# Mutating a nanobody against ArcB

The target is the aerobic respiration control sensor protein ArcB of Gammaproteobacteria, possibly one domain of it: MVDSIQLFTEMMPDYVSILDSNLVAKDQKAIASEAHKIKGAAGSVGLKRIQSVAQQAQSPELPAWWENIHDWVDEIKNNYLNDIRMLLNWVDKDFDS

The starting nanobody, numbered sequentially along its chain, is: QVQLQESGGGLVQPGGSLRLSCIASGRTDSIWIMGWFRQVPGKERTFVSGITWEGGVTYYVNSVKGRFTISRDRAKNTVYLQMNSLKPEDTAVYYCAAFDEETGVTYWGQGTQVTVSS

All structures here are computed, so every effect on binding is a prediction rather than a measurement.

## Tyrosine 59 to tryptophan, alanine 97 to leucine, threonine 106 to aspartate

The binder's Tyr59, in CDR2, lies against target Met1, Ile5, Leu87 and Val91 and hydrogen-bonds to the backbone of target Val45. In CDR3, Ala97 and Thr106 both touch target Trp90, with Thr106 adding a hydrogen bond. What do two larger side chains and a charge do here?

The modelled interaction gets much weaker, and no reliable binding position emerges. Crowding or a partly buried charge could be responsible.

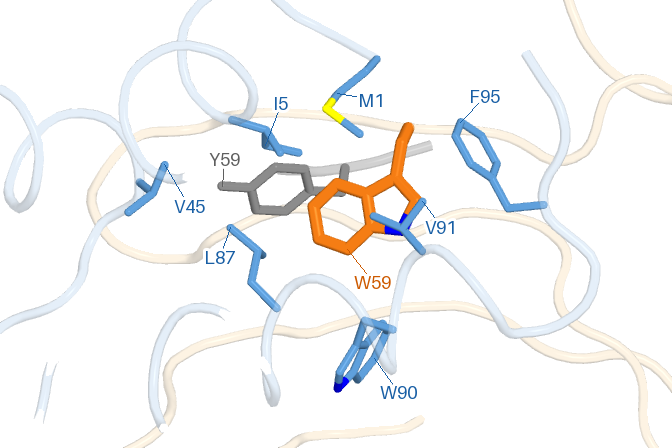
Tyrosine 59 to tryptophan, with the old side chain gray, the new one orange, and target residues including Ile5, Val45 and Leu87 blue. Throughout, dashed lines are the polar contacts of just the one model drawn; the text follows the consensus of the predictions, so the two can differ.

## Methionine 34 to histidine, valine 57 to arginine, glycine 104 to alanine

Binder Val57 rests on target Val45 and Gly46. Binder Met34 only grazes target Trp90, and Gly104 has no lasting contact. How does a more polar combination fare?

It is predicted to bind more weakly than the starting design, and its placement is uncertain. Arginine may suit that small, uncharged patch poorly, although either other mutation could contribute.

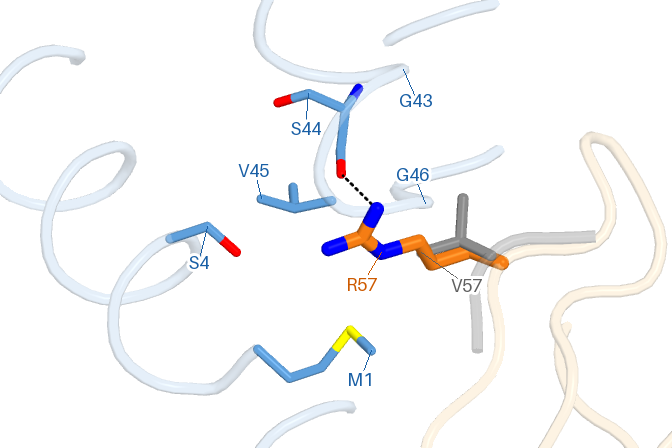
Valine 57 to arginine, near target Gly43, Ser44, Val45 and Gly46.

## Tryptophan 32 to leucine, glycine 55 to aspartate, alanine 98 to valine

Trp32, in CDR1, touches target Leu47, Asp83, Met86 and Leu87 and hydrogen-bonds to the backbone of Gly46. Binder Gly55 has no steady partner, and Ala98 just brushes target Trp90. What happens when all three change?

The variant is predicted to bind more tightly and becomes the best design so far. Asp55 meets target Gly46 and hydrogen-bonds to Gln51, while Leu32 only skims target Gly46 and Lys48. Val98 stays marginal. The new hydrogen bond may help offset the lost tryptophan contacts, but no single mutation can take the credit.

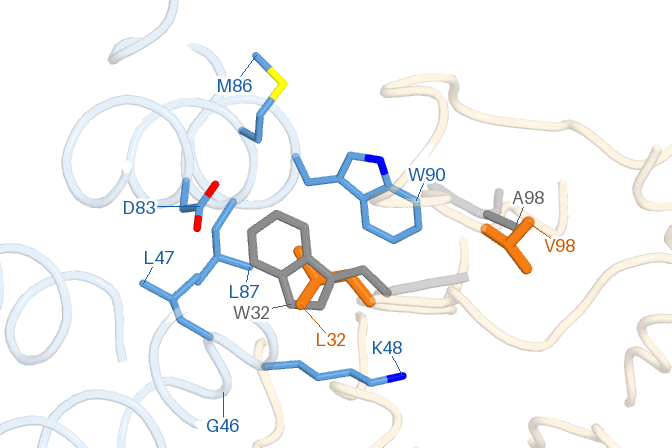
Tryptophan 32 to leucine and alanine 98 to valine, with target Gly46, Met86, Leu87 and Trp90.

## Glutamate 54 to tyrosine, glutamate 101 to methionine

Glu54, in CDR2, sits against target Lys48, and Glu101, in CDR3, just reaches target Lys48 and Arg49. Does removing two acids beside these basic residues help or hurt?

The modelled interaction gets stronger, so both mutations are carried forward. Tyr54 keeps the Lys48 contact, and Met101 settles against Arg49. Lysine and arginine have long hydrocarbon stems beneath their charged tips, and covering those may be worth more here than offering an opposite charge.

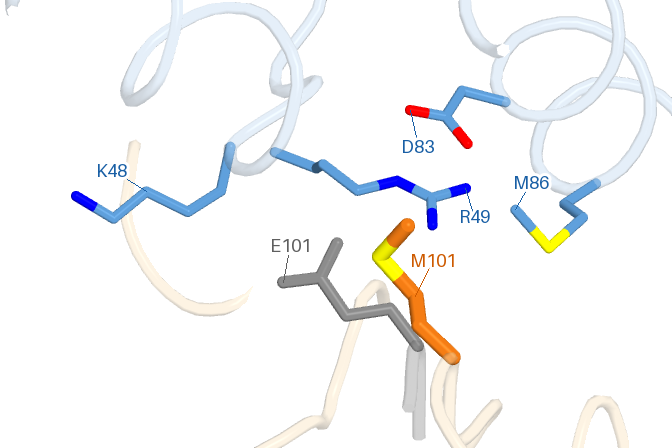
Glutamate 101 to methionine, beside target Lys48, Arg49, Asp83 and Met86.

## Phenylalanine 99 to proline

The ring of Phe99, in CDR3, lies against target Met86 and Trp90. Can proline's ring do the same job?

This variant is predicted to bind much more weakly than the best design so far, with no dependable pose. Proline lacks the broad aromatic face and restricts the backbone, so lost packing and a distorted loop are both plausible causes.

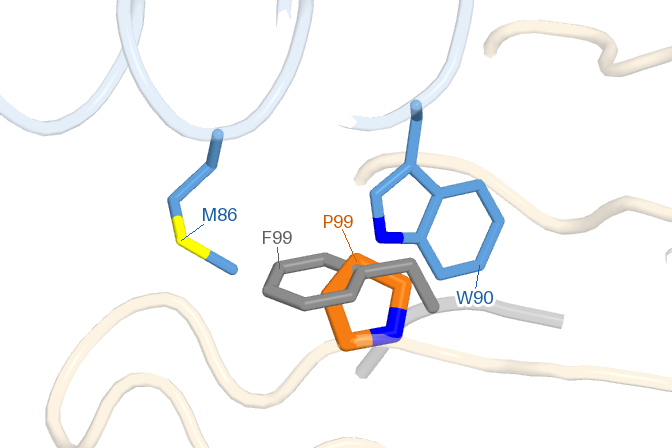
Phenylalanine 99 to proline, with target Met86 and Trp90.

## Leucine 32 to isoleucine

In the best design so far, binder Leu32 now rests on target Met86. How much does moving one methyl branch matter?

A great deal, as the modelled interaction gets much weaker. The nanobody shifts, and Ile32 only brushes target Gly46. Binder Asp55 loses target Gly46 and Gln51, while binder Val57 loses target Val45. Branching next to the backbone may alter how CDR1 sits and so displace CDR2.

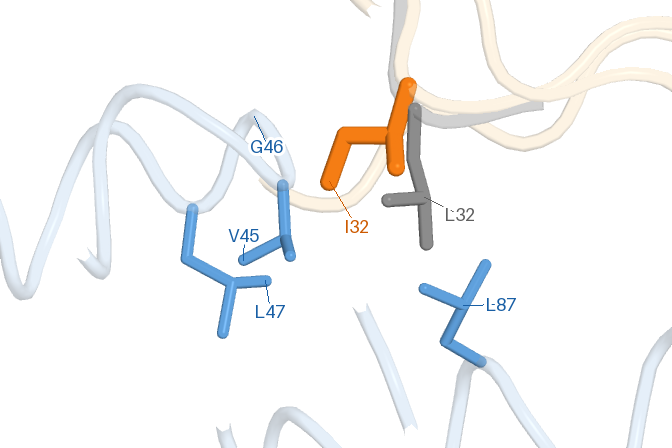
Leucine 32 to isoleucine near target Gly46, Leu47 and Leu87, with the earlier binder overlaid on the variant's pose.

## Glycine 35 to tryptophan

Gly35, in CDR1, makes only glancing contact with target Trp90. What does a large aromatic side chain bring to this spot?

Predicted binding becomes far weaker, and the complex has no trustworthy arrangement. There is probably no room for the ring, since a light contact need not mean an empty pocket.

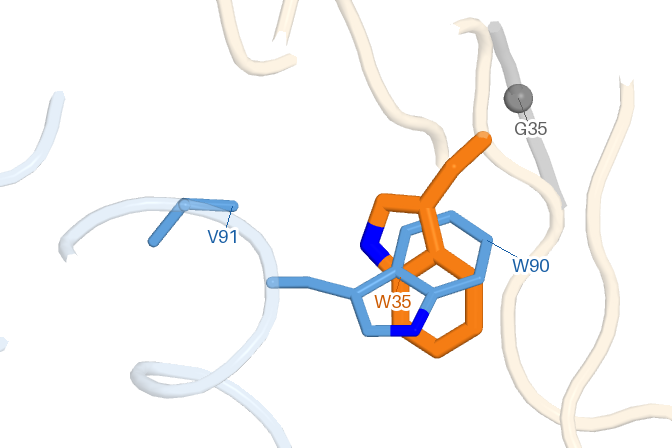
Glycine 35 to tryptophan, overlaid on the earlier pose beside target Trp90 and Val91.

## Valine 57 to threonine, tyrosine 59 to glycine

Binder Val57 covers target Val45 and Gly46, while Tyr59 spans target Met1, Ile5, Leu87 and Val91 and bonds to the Val45 backbone. What follows from making one polar and stripping the other of its side chain?

The variant is predicted to bind much more weakly and cannot be placed with confidence. Losing tyrosine's broad contact seems the likelier cause, though this pair does not separate the two effects.

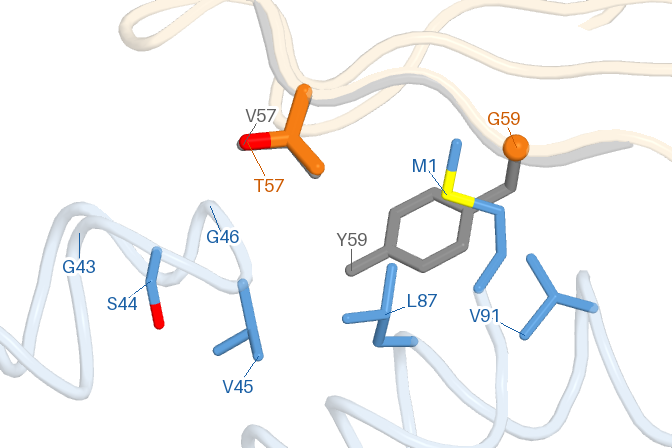
Tyrosine 59 to glycine and valine 57 to threonine, overlaid on the earlier pose near target Val45, Gly46 and Leu87.

## Tyrosine 59 to phenylalanine, threonine 106 to aspartate

Both binder residues combine packing with a hydrogen bond, Tyr59 to target Val45 and Thr106 to target Trp90. Is it enough to keep a ring at one position and a polar group at the other?

No, the modelled interaction gets much weaker, leaving the pose unresolved. Phenylalanine lacks the hydroxyl for the backbone bond, and aspartate brings a charge to a largely nonpolar surface. Either could explain the loss.

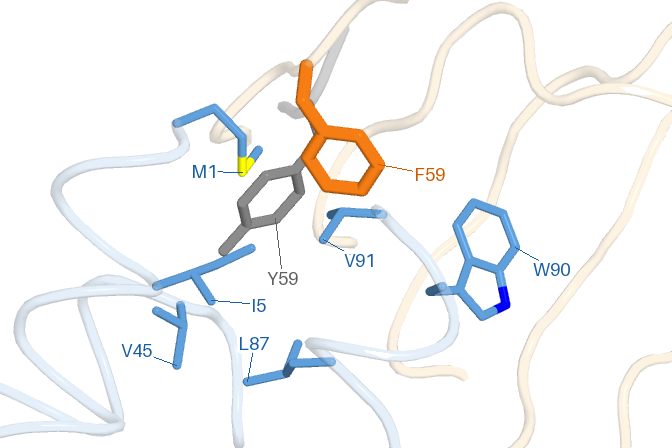
Tyrosine 59 to phenylalanine, among target Ile5, Val45, Leu87 and Val91.

## Valine 57 to proline, threonine 58 to phenylalanine, tyrosine 59 to valine

Binder Thr58 grazes target Met1. It lies between Val57, on target Val45 and Gly46, and Tyr59, on the patch around target Leu87. Can three nonpolar replacements serve this stretch of CDR2?

The result is predicted to bind far more weakly. In a shifted pose, Pro57 has no steady partner, Phe58 skims target Met1, Asp3 and Ser4, and Val59 meets target Val2 and Ile5. Binder Asp55 loses target Gly46 and Gln51, and Thr106 loses its packing against target Trp90. Framework Phe37 gains target Phe95, but framework Glu44 presses against the like-charged target Asp94. The original stretch probably helps hold the whole nanobody in position.

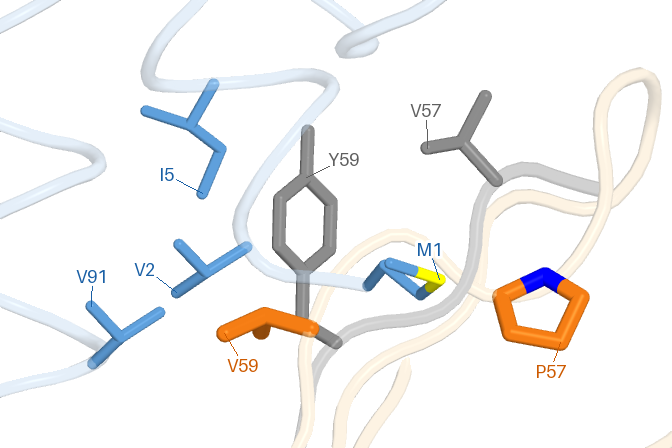
Tyrosine 59 to valine and valine 57 to proline near target Met1, Val2 and Ile5, with the earlier binder overlaid on the variant's pose.

## Leucine 32 to glutamate, threonine 52 to glycine

Binder Leu32 touches target Met86, and Thr52, in CDR2, leans on target Gly46. How does the interface respond to an added charge and a removed side chain?

The modelled interaction weakens sharply, and no clear docking arrangement appears. Glutamate may be a poor partner for methionine, and glycine may leave a gap against the target's loop.

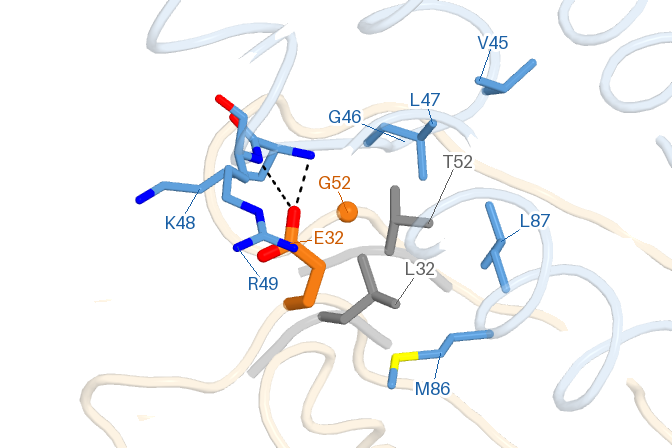
Leucine 32 to glutamate and threonine 52 to glycine, with target Gly46, Lys48 and Met86.

## Isoleucine 33 to phenylalanine, aspartate 55 to histidine

Ile33, in CDR1, contacts target Trp90. Binder Asp55 now lies against target Gly43 and Gly46 while bonding to Gln51. Do rings suit these two positions?

Together they give a variant predicted to bind much more weakly, with an uncertain pose. Phenylalanine might crowd Trp90, or histidine might fail to reproduce aspartate's hydrogen bond.

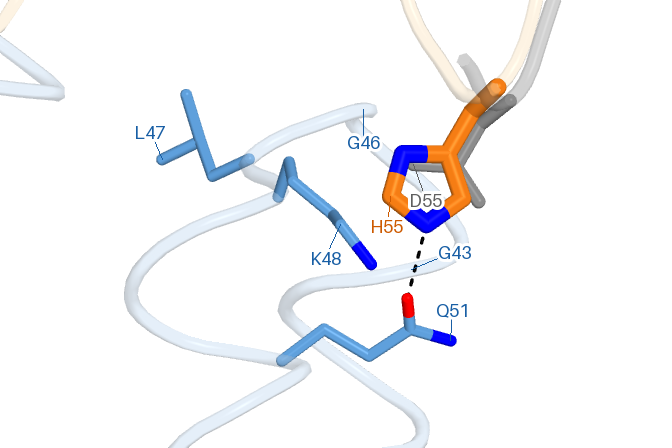
Aspartate 55 to histidine, near target Gly43, Gly46 and Gln51.

## Glycine 35 to alanine, tyrosine 54 to arginine

Binder Gly35 just reaches target Trp90, and binder Tyr54 lies along target Lys48. What do an extra methyl group and a positive charge change?

They make the modelled interaction much weaker, with no reliable placement. Arginine could repel Lys48, and even alanine could be too large at position 35.

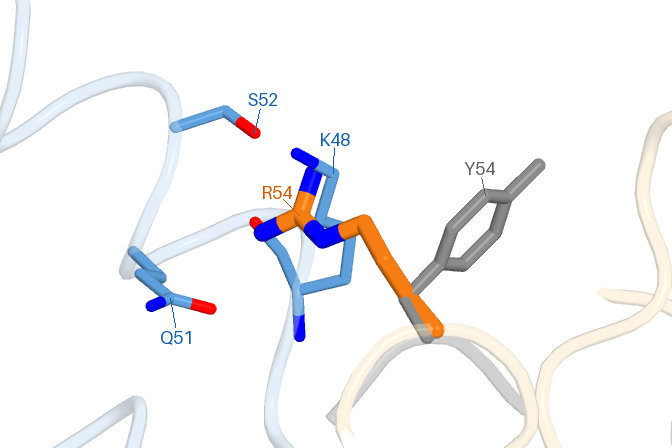
Tyrosine 54 to arginine, overlaid on the earlier pose beside target Lys48, Gln51 and Ser52.

## Alanine 97 to glycine

Binder Ala97 sits against target Trp90. What is the effect of taking away its methyl group?

The variant is predicted to bind more tightly and becomes the best design so far. Gly97 hardly touches Trp90, so direct contact does not explain the gain. Perhaps the extra room or backbone freedom lets the target's ring settle better among its other neighbours.

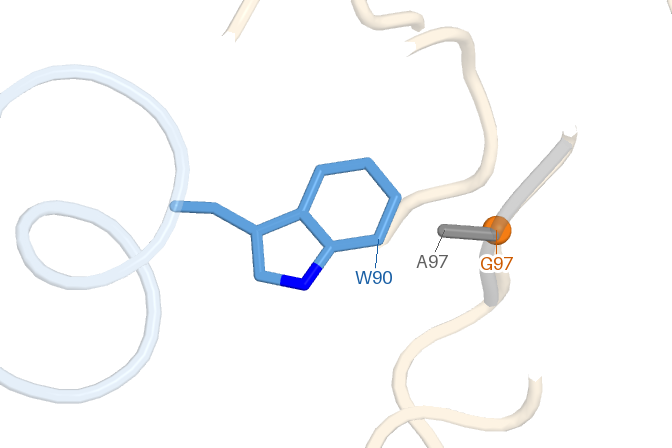
Alanine 97 to glycine, next to target Trp90.

## Tyrosine 54 to arginine, tyrosine 59 to glycine

With Gly97 in place, binder Tyr54 still touches target Lys48. Binder Tyr59 covers target Ile5, Leu87 and Val91 and bonds to the Val45 backbone. Can this design spare both tyrosines?

Without them, it is predicted to bind much more weakly and has no convincing pose. Charge repulsion at position 54 and lost packing at 59 may both contribute.

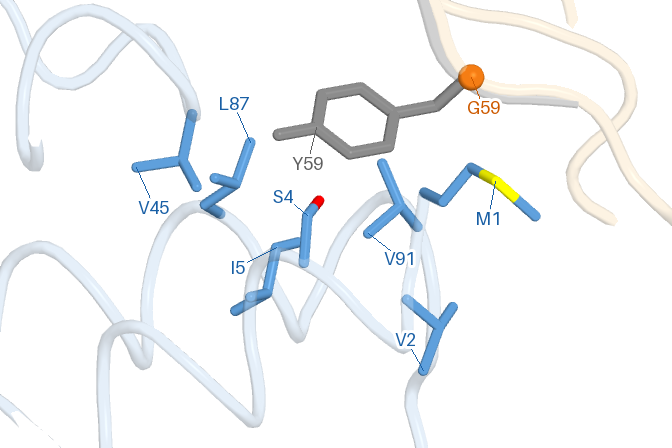
Tyrosine 59 to glycine, overlaid on the earlier pose with target Ile5, Val45, Leu87 and Val91.

## Tyrosine 59 to glycine

What if binder Tyr54 stays, and only Tyr59 gives up its contacts with target Ile5, Val45, Leu87 and Val91?

Again the modelled interaction gets much weaker, and the placement is unreliable. This mutation is therefore sufficient by itself, probably because it removes nonpolar packing and a hydrogen bond at once. The earlier variants containing it consequently say little about their other mutations.

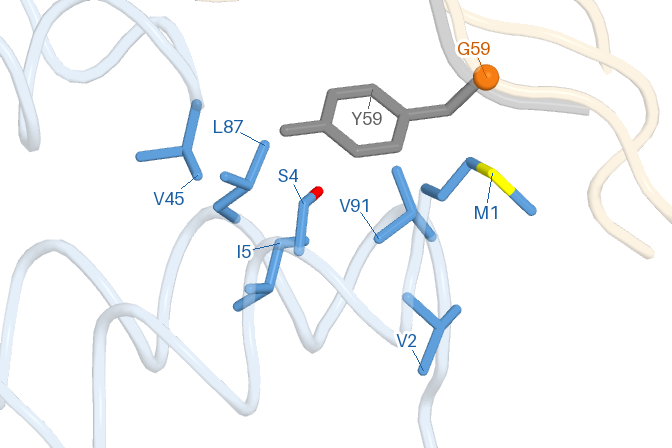
Tyrosine 59 to glycine, superimposed on the earlier pose among target Ile5, Val45, Leu87 and Val91.

## Leucine 32 to methionine, tyrosine 59 to tryptophan

Binder Leu32 now contacts target Met86 and Leu87, while Tyr59 holds target Ile5, Val45, Leu87 and Val91. How do replacements of similar chemical character perform?

This pair is predicted to bind far more weakly, with no well-defined pose. Tryptophan's bulk and differently placed hydrogen-bond donor may not fit, and flexible methionine may pack less well than leucine.

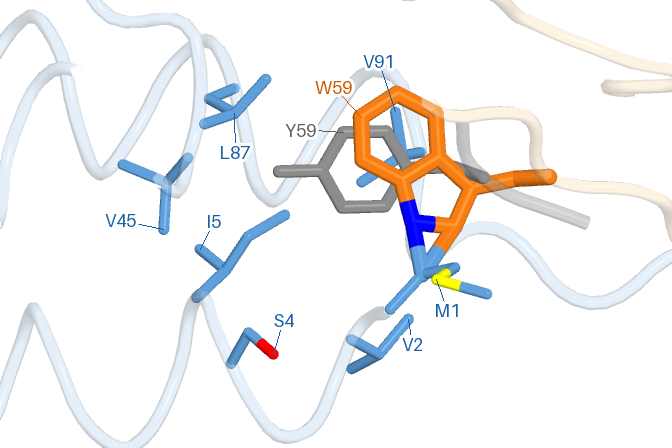
Tyrosine 59 to tryptophan, with target Ile5, Val45, Leu87 and Val91.

## What does ArcB want from a binder?

The overall best design carries tryptophan 32 to leucine, glutamate 54 to tyrosine, glycine 55 to aspartate, alanine 97 to glycine, alanine 98 to valine and glutamate 101 to methionine. It is predicted to bind much more tightly than the starting nanobody, and its interface is modelled with confidence.

Its sequence is: QVQLQESGGGLVQPGGSLRLSCIASGRTDSILIMGWFRQVPGKERTFVSGITWYDGVTYYVNSVKGRFTISRDRAKNTVYLQMNSLKPEDTAVYYCGVFDMETGVTYWGQGTQVTVSS

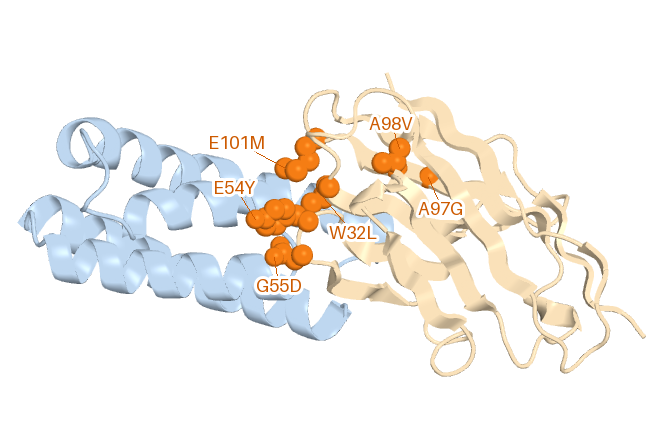
The whole final complex, with the target pale blue, the binder pale orange, and side chains that differ from the start as orange spheres.

The predictions favor a mostly nonpolar cradle for target Trp90, built from binder Ile33, Phe37, Phe47 and Phe99, with a hydrogen bond from Thr106. Nearby, they favor glycine at binder positions 35 and 97, apparently to leave the ring room.

In CDR2, they favor tyrosine at 59, which covers target Ile5, Leu87 and Val91 and bonds to the Val45 backbone. Every variant replacing it is predicted to bind much more weakly, though only glycine is tested alone. The binder's compact Thr52, Asp55 and Val57 fit around target Gly46, with Asp55 bonding to target Gln51. Uncharged Tyr54 and Met101, favored as a pair, lie against target Lys48 and Arg49, and binder Leu32 covers target Met86 and Leu87.

The clearest predicted changes to avoid in the binder are isoleucine at 32, tryptophan at 35, glycine at 59 and proline at 99. Arginine at 54 or 57, glutamate at 32 and aspartate at 106 also look unfavorable, although each appears only alongside other mutations.